User: The target is a DUF3572 domain-containing protein from Hyphomicrobiaceae, possibly just one domain of it: MKKLKLSHEEAEIIGIQALTFIASDPAQLERFAINTGVSAESLRQRAGTSEILLACLGELLRNEPDLLMFCANSDIPPESIQIAEAVLVGTIRDAE

The starting binder is a nanobody: EVQLVESGGGLVQAGGSLRLSCVASGITISGLALAWYRQPPGNERDWVATIANDLPLYADSVKGRFTVSRDNAKNTLYLQMNSLEPEDTATYYCWDLNAQIWGQGTLVTVSS

Predicted starting complex, target first:
């Protein structure tokens, strides 16, 4: 069994990787915007916030083909994506 | 073998500017996702900027002051830092998100 817990830093890195993966493909970015309501302009304004990173991770988790491609390209186990999401959810609640 | 080498750091007074470079070897940076991170003394690494294909994205703390760009002919990623503040003091790292490698870092010290 691999590591089941991520630090805040590790979760943010995974979140940034997910954001970058989605933003690097115009077709995928368009689907992301449609599915989440996050426009390209909102992404530019709010990139790196836990809310945007969570939107990216959530979109991958809801779209298995994209999730599997991301994990293969990044060499991240799929289970780590859910763990990263959970860590970042805690960050939003702490920041309020 | 993929290597990233940062340069351009130094001591600068508040309000000043610096341009950081990250020269990549062993990988072509065109069409790739590259990022700048920084690590203030005694703190975690913070994301600064990413260039995802042709889309630059910035952390809120540097937006409007920093500009990320790349020169595909020189296989080099740049970070233009303007209006520097003491809180920008950190070691700046270039990171290739696909290869998951870090450079050695370049120290930026901003004095008041």
């Amino acid at each position: 069994m691999k590591k089941l817990k991520l630090s805040h830093e590790e979760a943010e890195i995974i979140g940034i990787q997910a954001l970058t993966f989605i933003a690097s493909d115009p077709a995928q970015l368009e689907r992301f915007a449609i599915n989440t309501g996050v426009s390209a302009e909102s992404l530019r304004q709010r990139a790196g916030t836990s809310e945007i990173l969570l939107a990216c991770l959530g979109e991958l988790l809801r779209n298995e083909p994209d999730l599997l491609m991301f994990c293969a390209n990044s060499d991240i186990p799929p289970e780590s994506i859910q763990i990263a999401e959970a860590v970042l959810v805690g960050t939003i609640r702490d920041a309020e | 073998e993929v290597q990233l080498v940062e340069s351009g750091g130094g001591l600068v007074q508040a309000g000043g500017s610096l341009r950081l470079s990250c020269v990549a070897s062993g990988i072509t940076i065109s069409g790739l996702a590259l990022a700048w991170y920084r690590q203030p003394p005694g703190n975690e690494r913070d994301w600064v900027a990413t260039i995802a294909n042709d889309l630059p994205l910035y952390a809120d703390s540097v937006k409007g002051r920093f500009t990320v760009s790349r020169d595909n002919a020189k296989n080099t990623l740049y970070l233009q830092m303007n209006s520097l503040e003491p809180e920008d003091t950190a070691t700046y790292y270039c990171w290739d998100l696909n290869a998951q490698i870090w450079g050695q870092g370049t120290l930026v010290t901003v004095s008041s």

Where does it sit?

Advisor: It covers a mostly helical face. Binder Y37 and W47, in the framework, lie against target I13 and I16, respectively. In CDR2, T50 meets target T20, and L57 rests among target L19, L43, R44 and A47. In CDR3, L97 lies on target Q17 and T20, while Q100 reaches target S74. Numbering is sequential along each chain and follows no antibody scheme.

All structures and outcomes here are computed, reflecting predicted interface quality with no measurement behind them.

User: What do A52N and Q100K do to this design?

Advisor: Computed binding goes up. Binder A52 rests on target A23 and S24, whereas N52 leans on target T20 and hydrogen-bonds to target S24. Binder Q100 bonds to the backbone of target S74, and K100 reaches that of D75 too.

Elsewhere, binder R45 gains a salt bridge to target E9 and binder E44 a hydrogen bond to target H8, though binder L55 and L57 lose some packing. The added polar links probably help, but neither substitution can be credited alone. This variant becomes the incumbent, the design on which further substitutions are made.

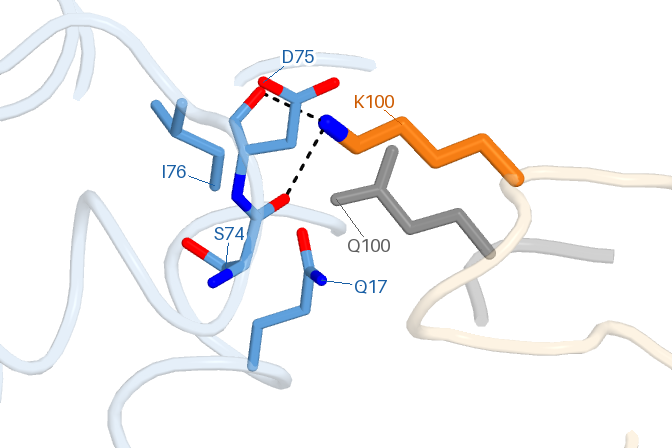
Q100K is shown by target Q17, S74, D75 and I76, with the old side chain gray, the new one orange and target residues blue. Only one of the repeated predictions is pictured each time, with dashes for its possible hydrogen bonds; a bond that most other predictions lack is treated as absent in the text.

User: What about L34T with P56A?

Advisor: The variant ranks far worse. Neither binder residue has a steady target contact in the incumbent, yet the nanobody can no longer be placed reliably. The contacts don't explain this, though an effect on the binder's own fold is possible.

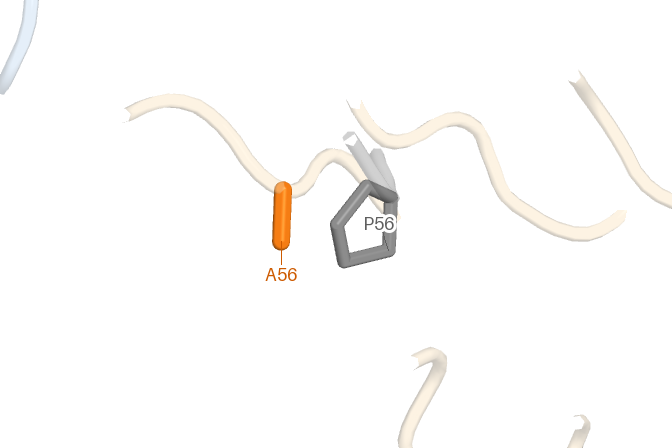
P56A is shown, with no target residue near enough to draw.

User: And L55S with P56N?

Advisor: Computed binding goes down sharply. Binder L55 only grazes target A23 and S24, and binder P56 has no lasting partner, but the variant has no dependable pose. Two polar replacements may alter how CDR2 is held, and their effects cannot be separated.

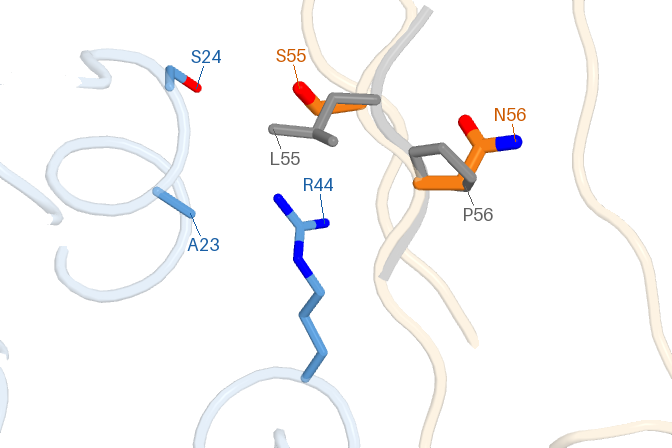
L55S and P56N are laid onto the earlier pose, beside target A23, S24 and R44.

User: How do A33N and Y58D fare?

Advisor: The pair is inferior by the score. Before and after, binder position 33 just brushes target T20, and position 58 does the same to target R44 and A47. Binder L57 even regains packing on target R44, so the contacts leave the decline unexplained.

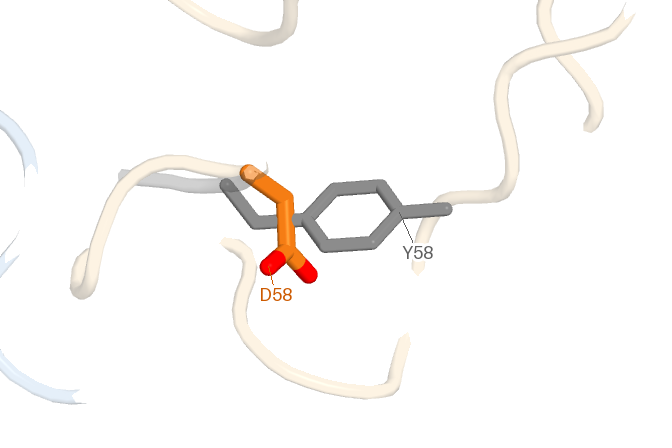
Y58D appears without any target residue in drawing range.

User: What happens with T50D alone?

Advisor: It ranks far worse. Binder T50 sits against target T20, and with aspartate no convincing pose emerges. Threonine offers a methyl group for packing, while aspartate brings a charge that is costly to shield from water, which may suit this spot poorly.

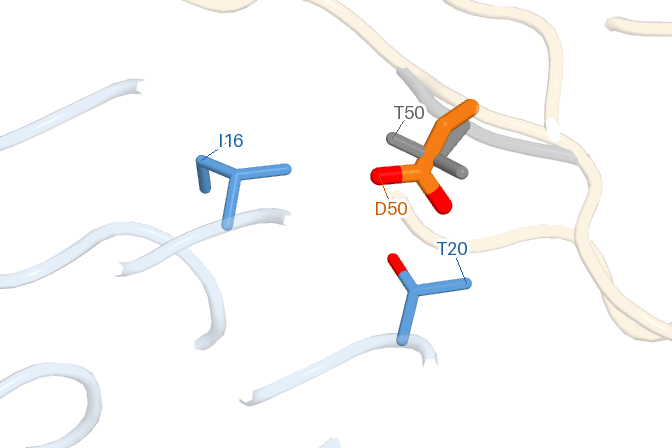
T50D is overlaid on the earlier pose, with target I16 and T20.

User: What about N53G with P56A?

Advisor: This variant is superior by the score, and both substitutions join the incumbent. Neither binder position holds a steady target contact before or after, but binder L57 picks up packing on target R44. Adding glycine and removing proline both loosen a backbone, so CDR2 may settle more comfortably. Since P56A is tolerated here, L34T becomes the likelier cause of the earlier drop, although the partner substitution could matter.

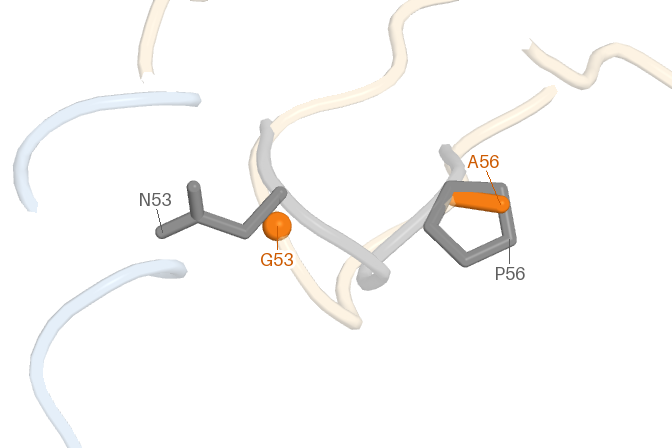
P56A and N53G are shown, with no target residue close enough to include.

User: And L32H?

Advisor: Computed binding goes up, and the incumbent now carries H32. The gain belongs to this one CDR1 substitution, but neither leucine nor histidine steadily touches the target, so the contacts supply no reason.

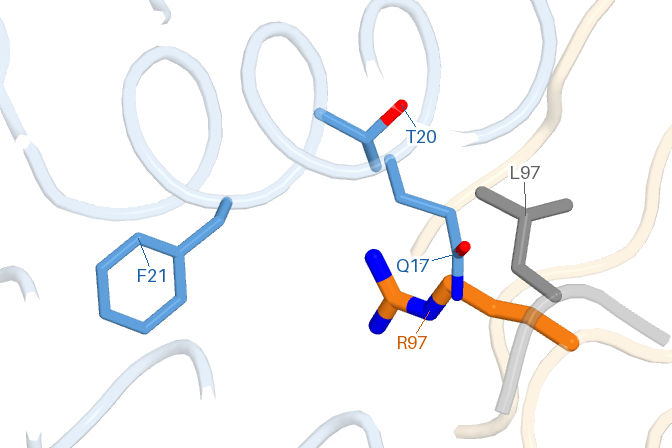
L97R is shown by target Q17, T20 and F21.

User: The order matters here: before L32H, what do L57F and L97R do to the design that has just acquired N53G and P56A?

Advisor: That variant ranks far worse and is not carried forward. In its parent, binder L57 lies against target L19 and R44, while binder L97 rests on target Q17 and T20 and bonds to Q17 through its backbone. The variant has no reliable placement. A bulky ring and a long charged side chain could each disturb a leucine's fit. L32H is therefore made with both leucines intact, and it ranks better than that same parent.

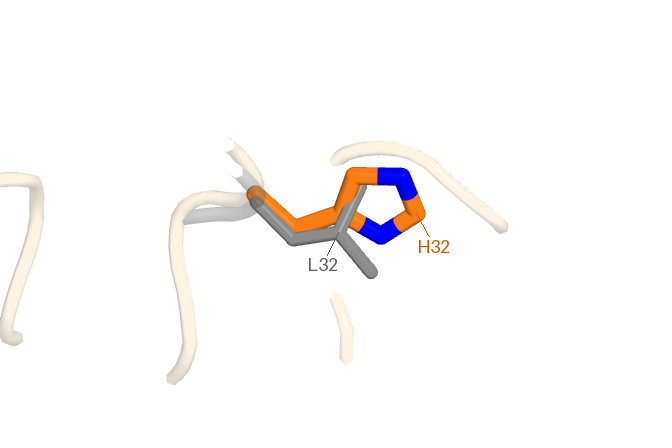
L32H is shown, with no target residue near enough to draw.

User: With H32 in place, what do A33F and L55F do?

Advisor: They are far inferior by the score. Binder F33 presses on target T20 and F21, where alanine hardly reaches T20. Binder F55 extends leucine's contact with target A23 to S24 and R44. However, binder E44 loses its hold on target H8 and E9. The rings may gain local contact at the expense of the fit elsewhere.

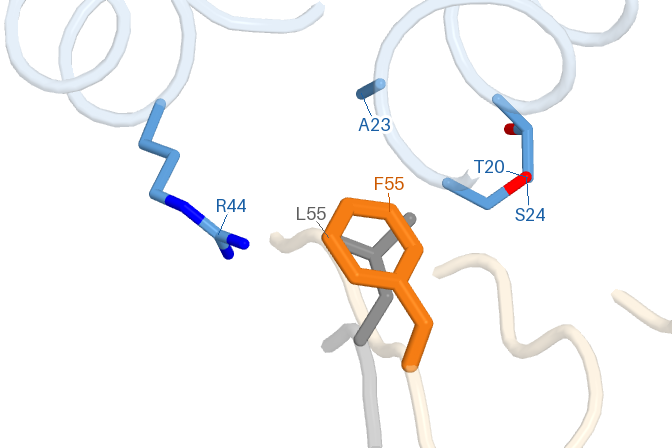
L55F is shown among target T20, A23, S24 and R44.

User: What if N52A and K100Q restore those starting residues?

Advisor: Computed binding goes down steeply. Binder position 52 trades its hydrogen bond to target S24 for packing on target A23. Binder Q100 bonds to the backbone of target N73, in place of lysine's bonds to target S74 and D75. Binder E44 also lets go of target H8, and gains such as a hydrogen bond from binder T50 to target T20 do not compensate. This supports N52 and K100 as a pair.

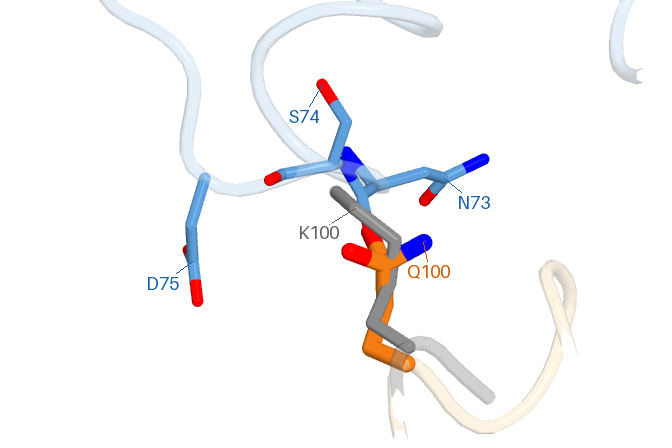
K100Q is shown by target N73, S74 and D75, with the old binder laid onto the new pose.

User: How about L55F with L97A?

Advisor: The variant ranks far worse. Binder F55 adds target R44 to its contact with A23, but A97 loses leucine's packing on target Q17 and T20, along with the backbone hydrogen bond. Binder E44 and R45 lose bonds to target H8 and E9. Alanine is plausibly too short, though F55 may share the blame.

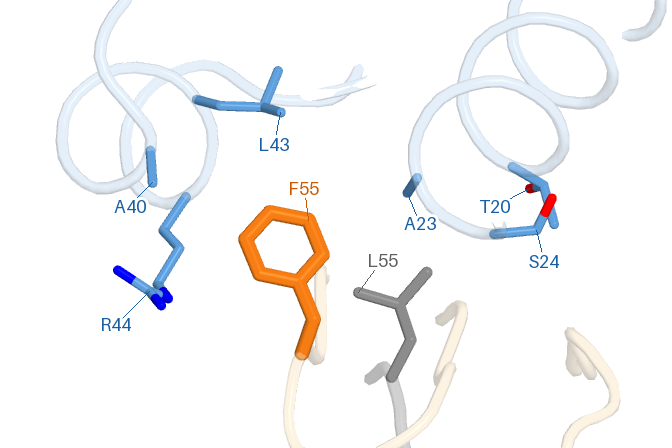
L55F appears with target T20, A23, S24, A40, L43 and R44.

User: And A33Q with L57I?

Advisor: By the score, it is far inferior. Binder Q33 only skims target Q17 and T20, adding little over alanine. Binder L57 touches target L19, R44 and A47, whereas I57 keeps only L19, and binder E44 loses target H8 and E9. Isoleucine branches nearer the backbone, so shape may matter here as well as hydrophobicity.

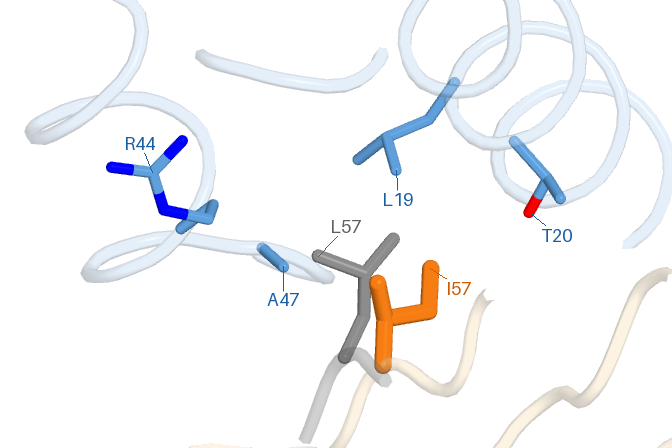
L57I is shown against target L19, T20, R44 and A47.

User: What comes of T50P with L57V?

Advisor: Computed binding goes down a long way. The incumbent's T50 meets target T20 and its L57 spans target L19, R44 and A47, but the variant finds no trustworthy pose. Proline could distort the strand, and valine could fall short of leucine's partners.

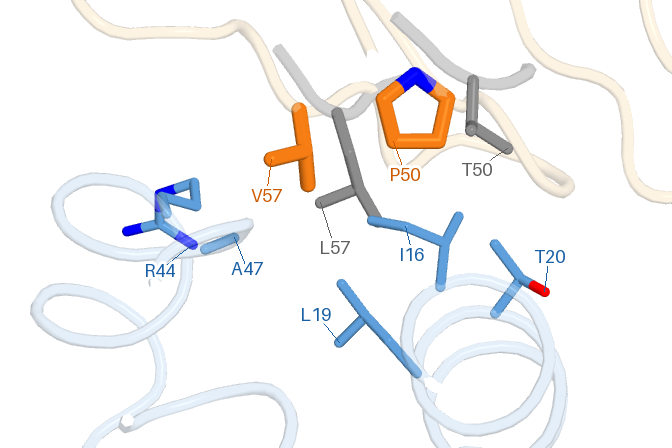
L57V and T50P are shown with target I16, L19, T20, R44 and A47.

User: What about L57N by itself?

Advisor: It ranks far worse. Binder L57's packing on target L19, R44 and A47 gives way to an uncertain placement. Asparagine is close to leucine in size but polar, which suggests that this patch needs a nonpolar partner.

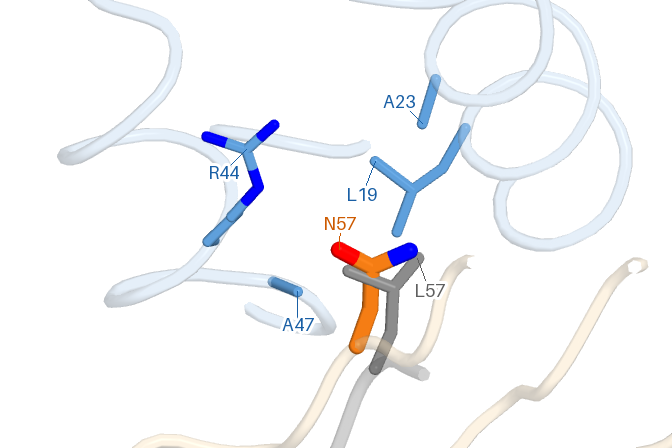
L57N is shown beside target L19, A23, R44 and A47.

User: And A33V with K100L?

Advisor: This pair is far inferior by the score. The nanobody adopts a different pose: binder position 33 moves from the edge of target T20 onto target A47, and L100 lies on target L29. Leucine's side chain cannot make lysine's hydrogen bonds to the backbone of target S74 and D75, so an anchor may be lost, although V33 could also contribute.

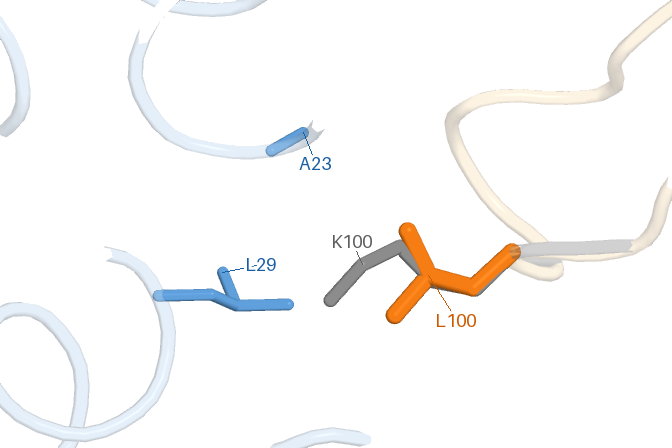
K100L is shown with target A23 and L29, the old binder superimposed on the new pose.

User: How do N52S and L97N do?

Advisor: Computed binding goes down heavily. In the incumbent, N52 bonds to target S24 and L97 covers target Q17 and T20; the variant cannot be positioned with confidence. Serine may be too short for the bond, and asparagine too polar for the packing.

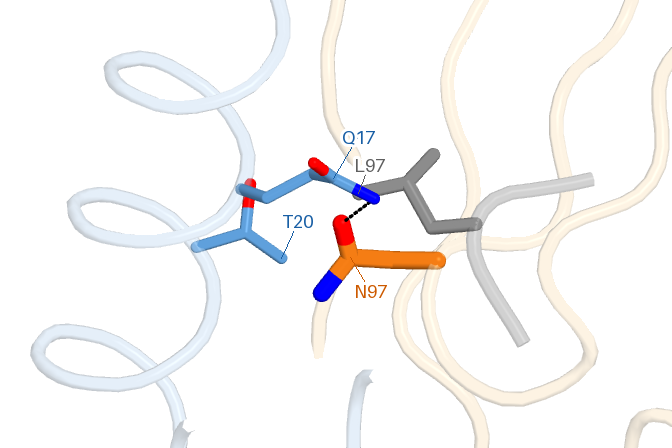
L97N is shown next to target Q17 and T20.

User: What about N52Y with L57M?

Advisor: The variant ranks far worse. Binder Y52 lies on target T20 and S24 without asparagine's hydrogen bond. Binder M57 keeps target L19 and A47 but loses R44, and binder K63 loses its bond to that arginine's backbone. Either local loss could matter.

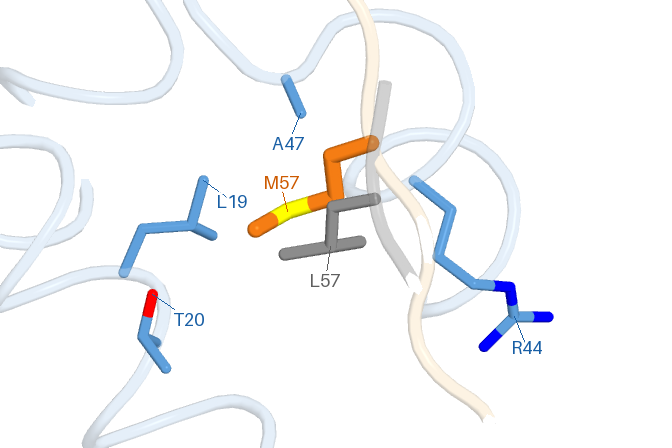
L57M appears among target L19, T20, R44 and A47.

User: And L55Q with L57V?

Advisor: It is far inferior by the score. The pose shifts, and the packing of both binder leucines fades to glancing contact, Q55 with target A23, S24 and R44, and V57 with target L19 and A23. Binder E44 also loses target H8 and E9. Less hydrophobic surface on CDR2 may let the nanobody slide.

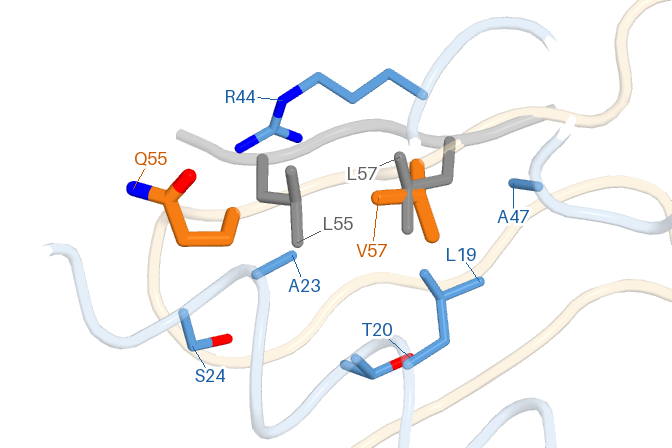
L57V and L55Q are shown with target L19, T20, A23, S24, R44 and A47.

User: What does T50N do?

Advisor: Computed binding goes down sharply. Where binder T50 rests on target T20, asparagine yields no reliable pose. Because it is neutral, charge alone cannot explain both this and T50D. Threonine's compact, branched shape is the likelier requirement.

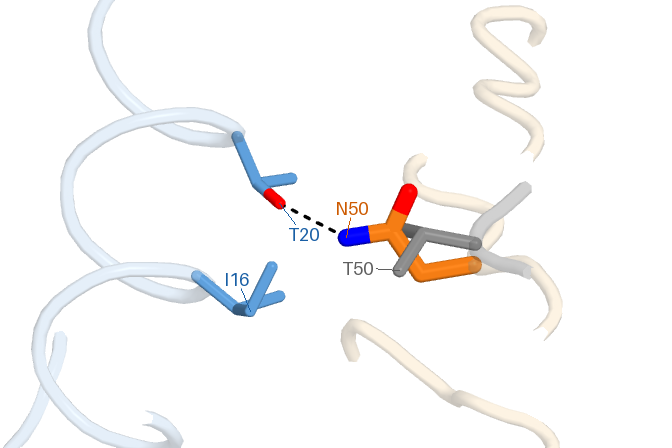
T50N is shown by target I16 and T20.

User: Which design is best overall?

Advisor: The one carrying L32H, A52N, N53G, P56A and Q100K, which ranks far better than the start and has a confidently predicted interface: EVQLVESGGGLVQAGGSLRLSCVASGITISGHALAWYRQPPGNERDWVATINGDLALYADSVKGRFTVSRDNAKNTLYLQMNSLEPEDTATYYCWDLNAKIWGQGTLVTVSS

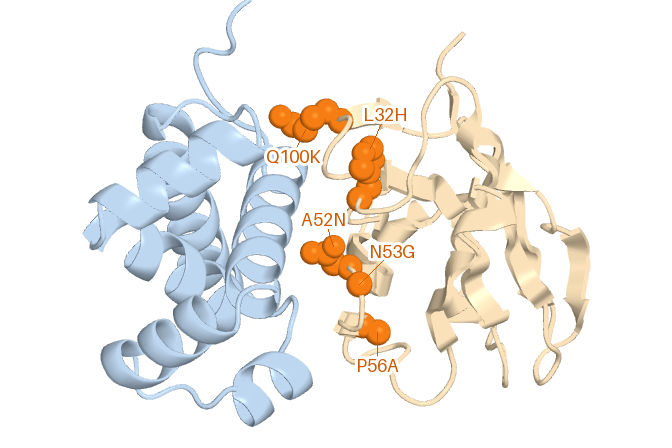
The whole final complex shows the target in pale blue and the binder in pale orange, with side chains that differ from the start as orange spheres.

User: What does this target want from a binder?

Advisor: The predictions favor closely fitted packing with hydrogen bonds around it. The clearest cases are binder T50 against target T20 and binder L57 against target L19, R44 and A47, since single substitutions at either are very costly. Paired substitutions also support binder L97 on target Q17 and T20, and more loosely L55 on target A23.

They favor hydrogen-bonding side chains at binder positions 52 and 100: asparagine for target S24, and lysine for the backbone of target S74 and D75. Binder H32, and G53 with A56, appear to help indirectly. The framework contacts, including binder W47 on target I16 and binder R45 with target E9, are never varied, so their importance is untested.

The predictions argue against aspartate or asparagine at binder position 50, polar or differently shaped replacements for L57 and L97, and added bulk that wins local contact while loosening the hold on target H8 and E9.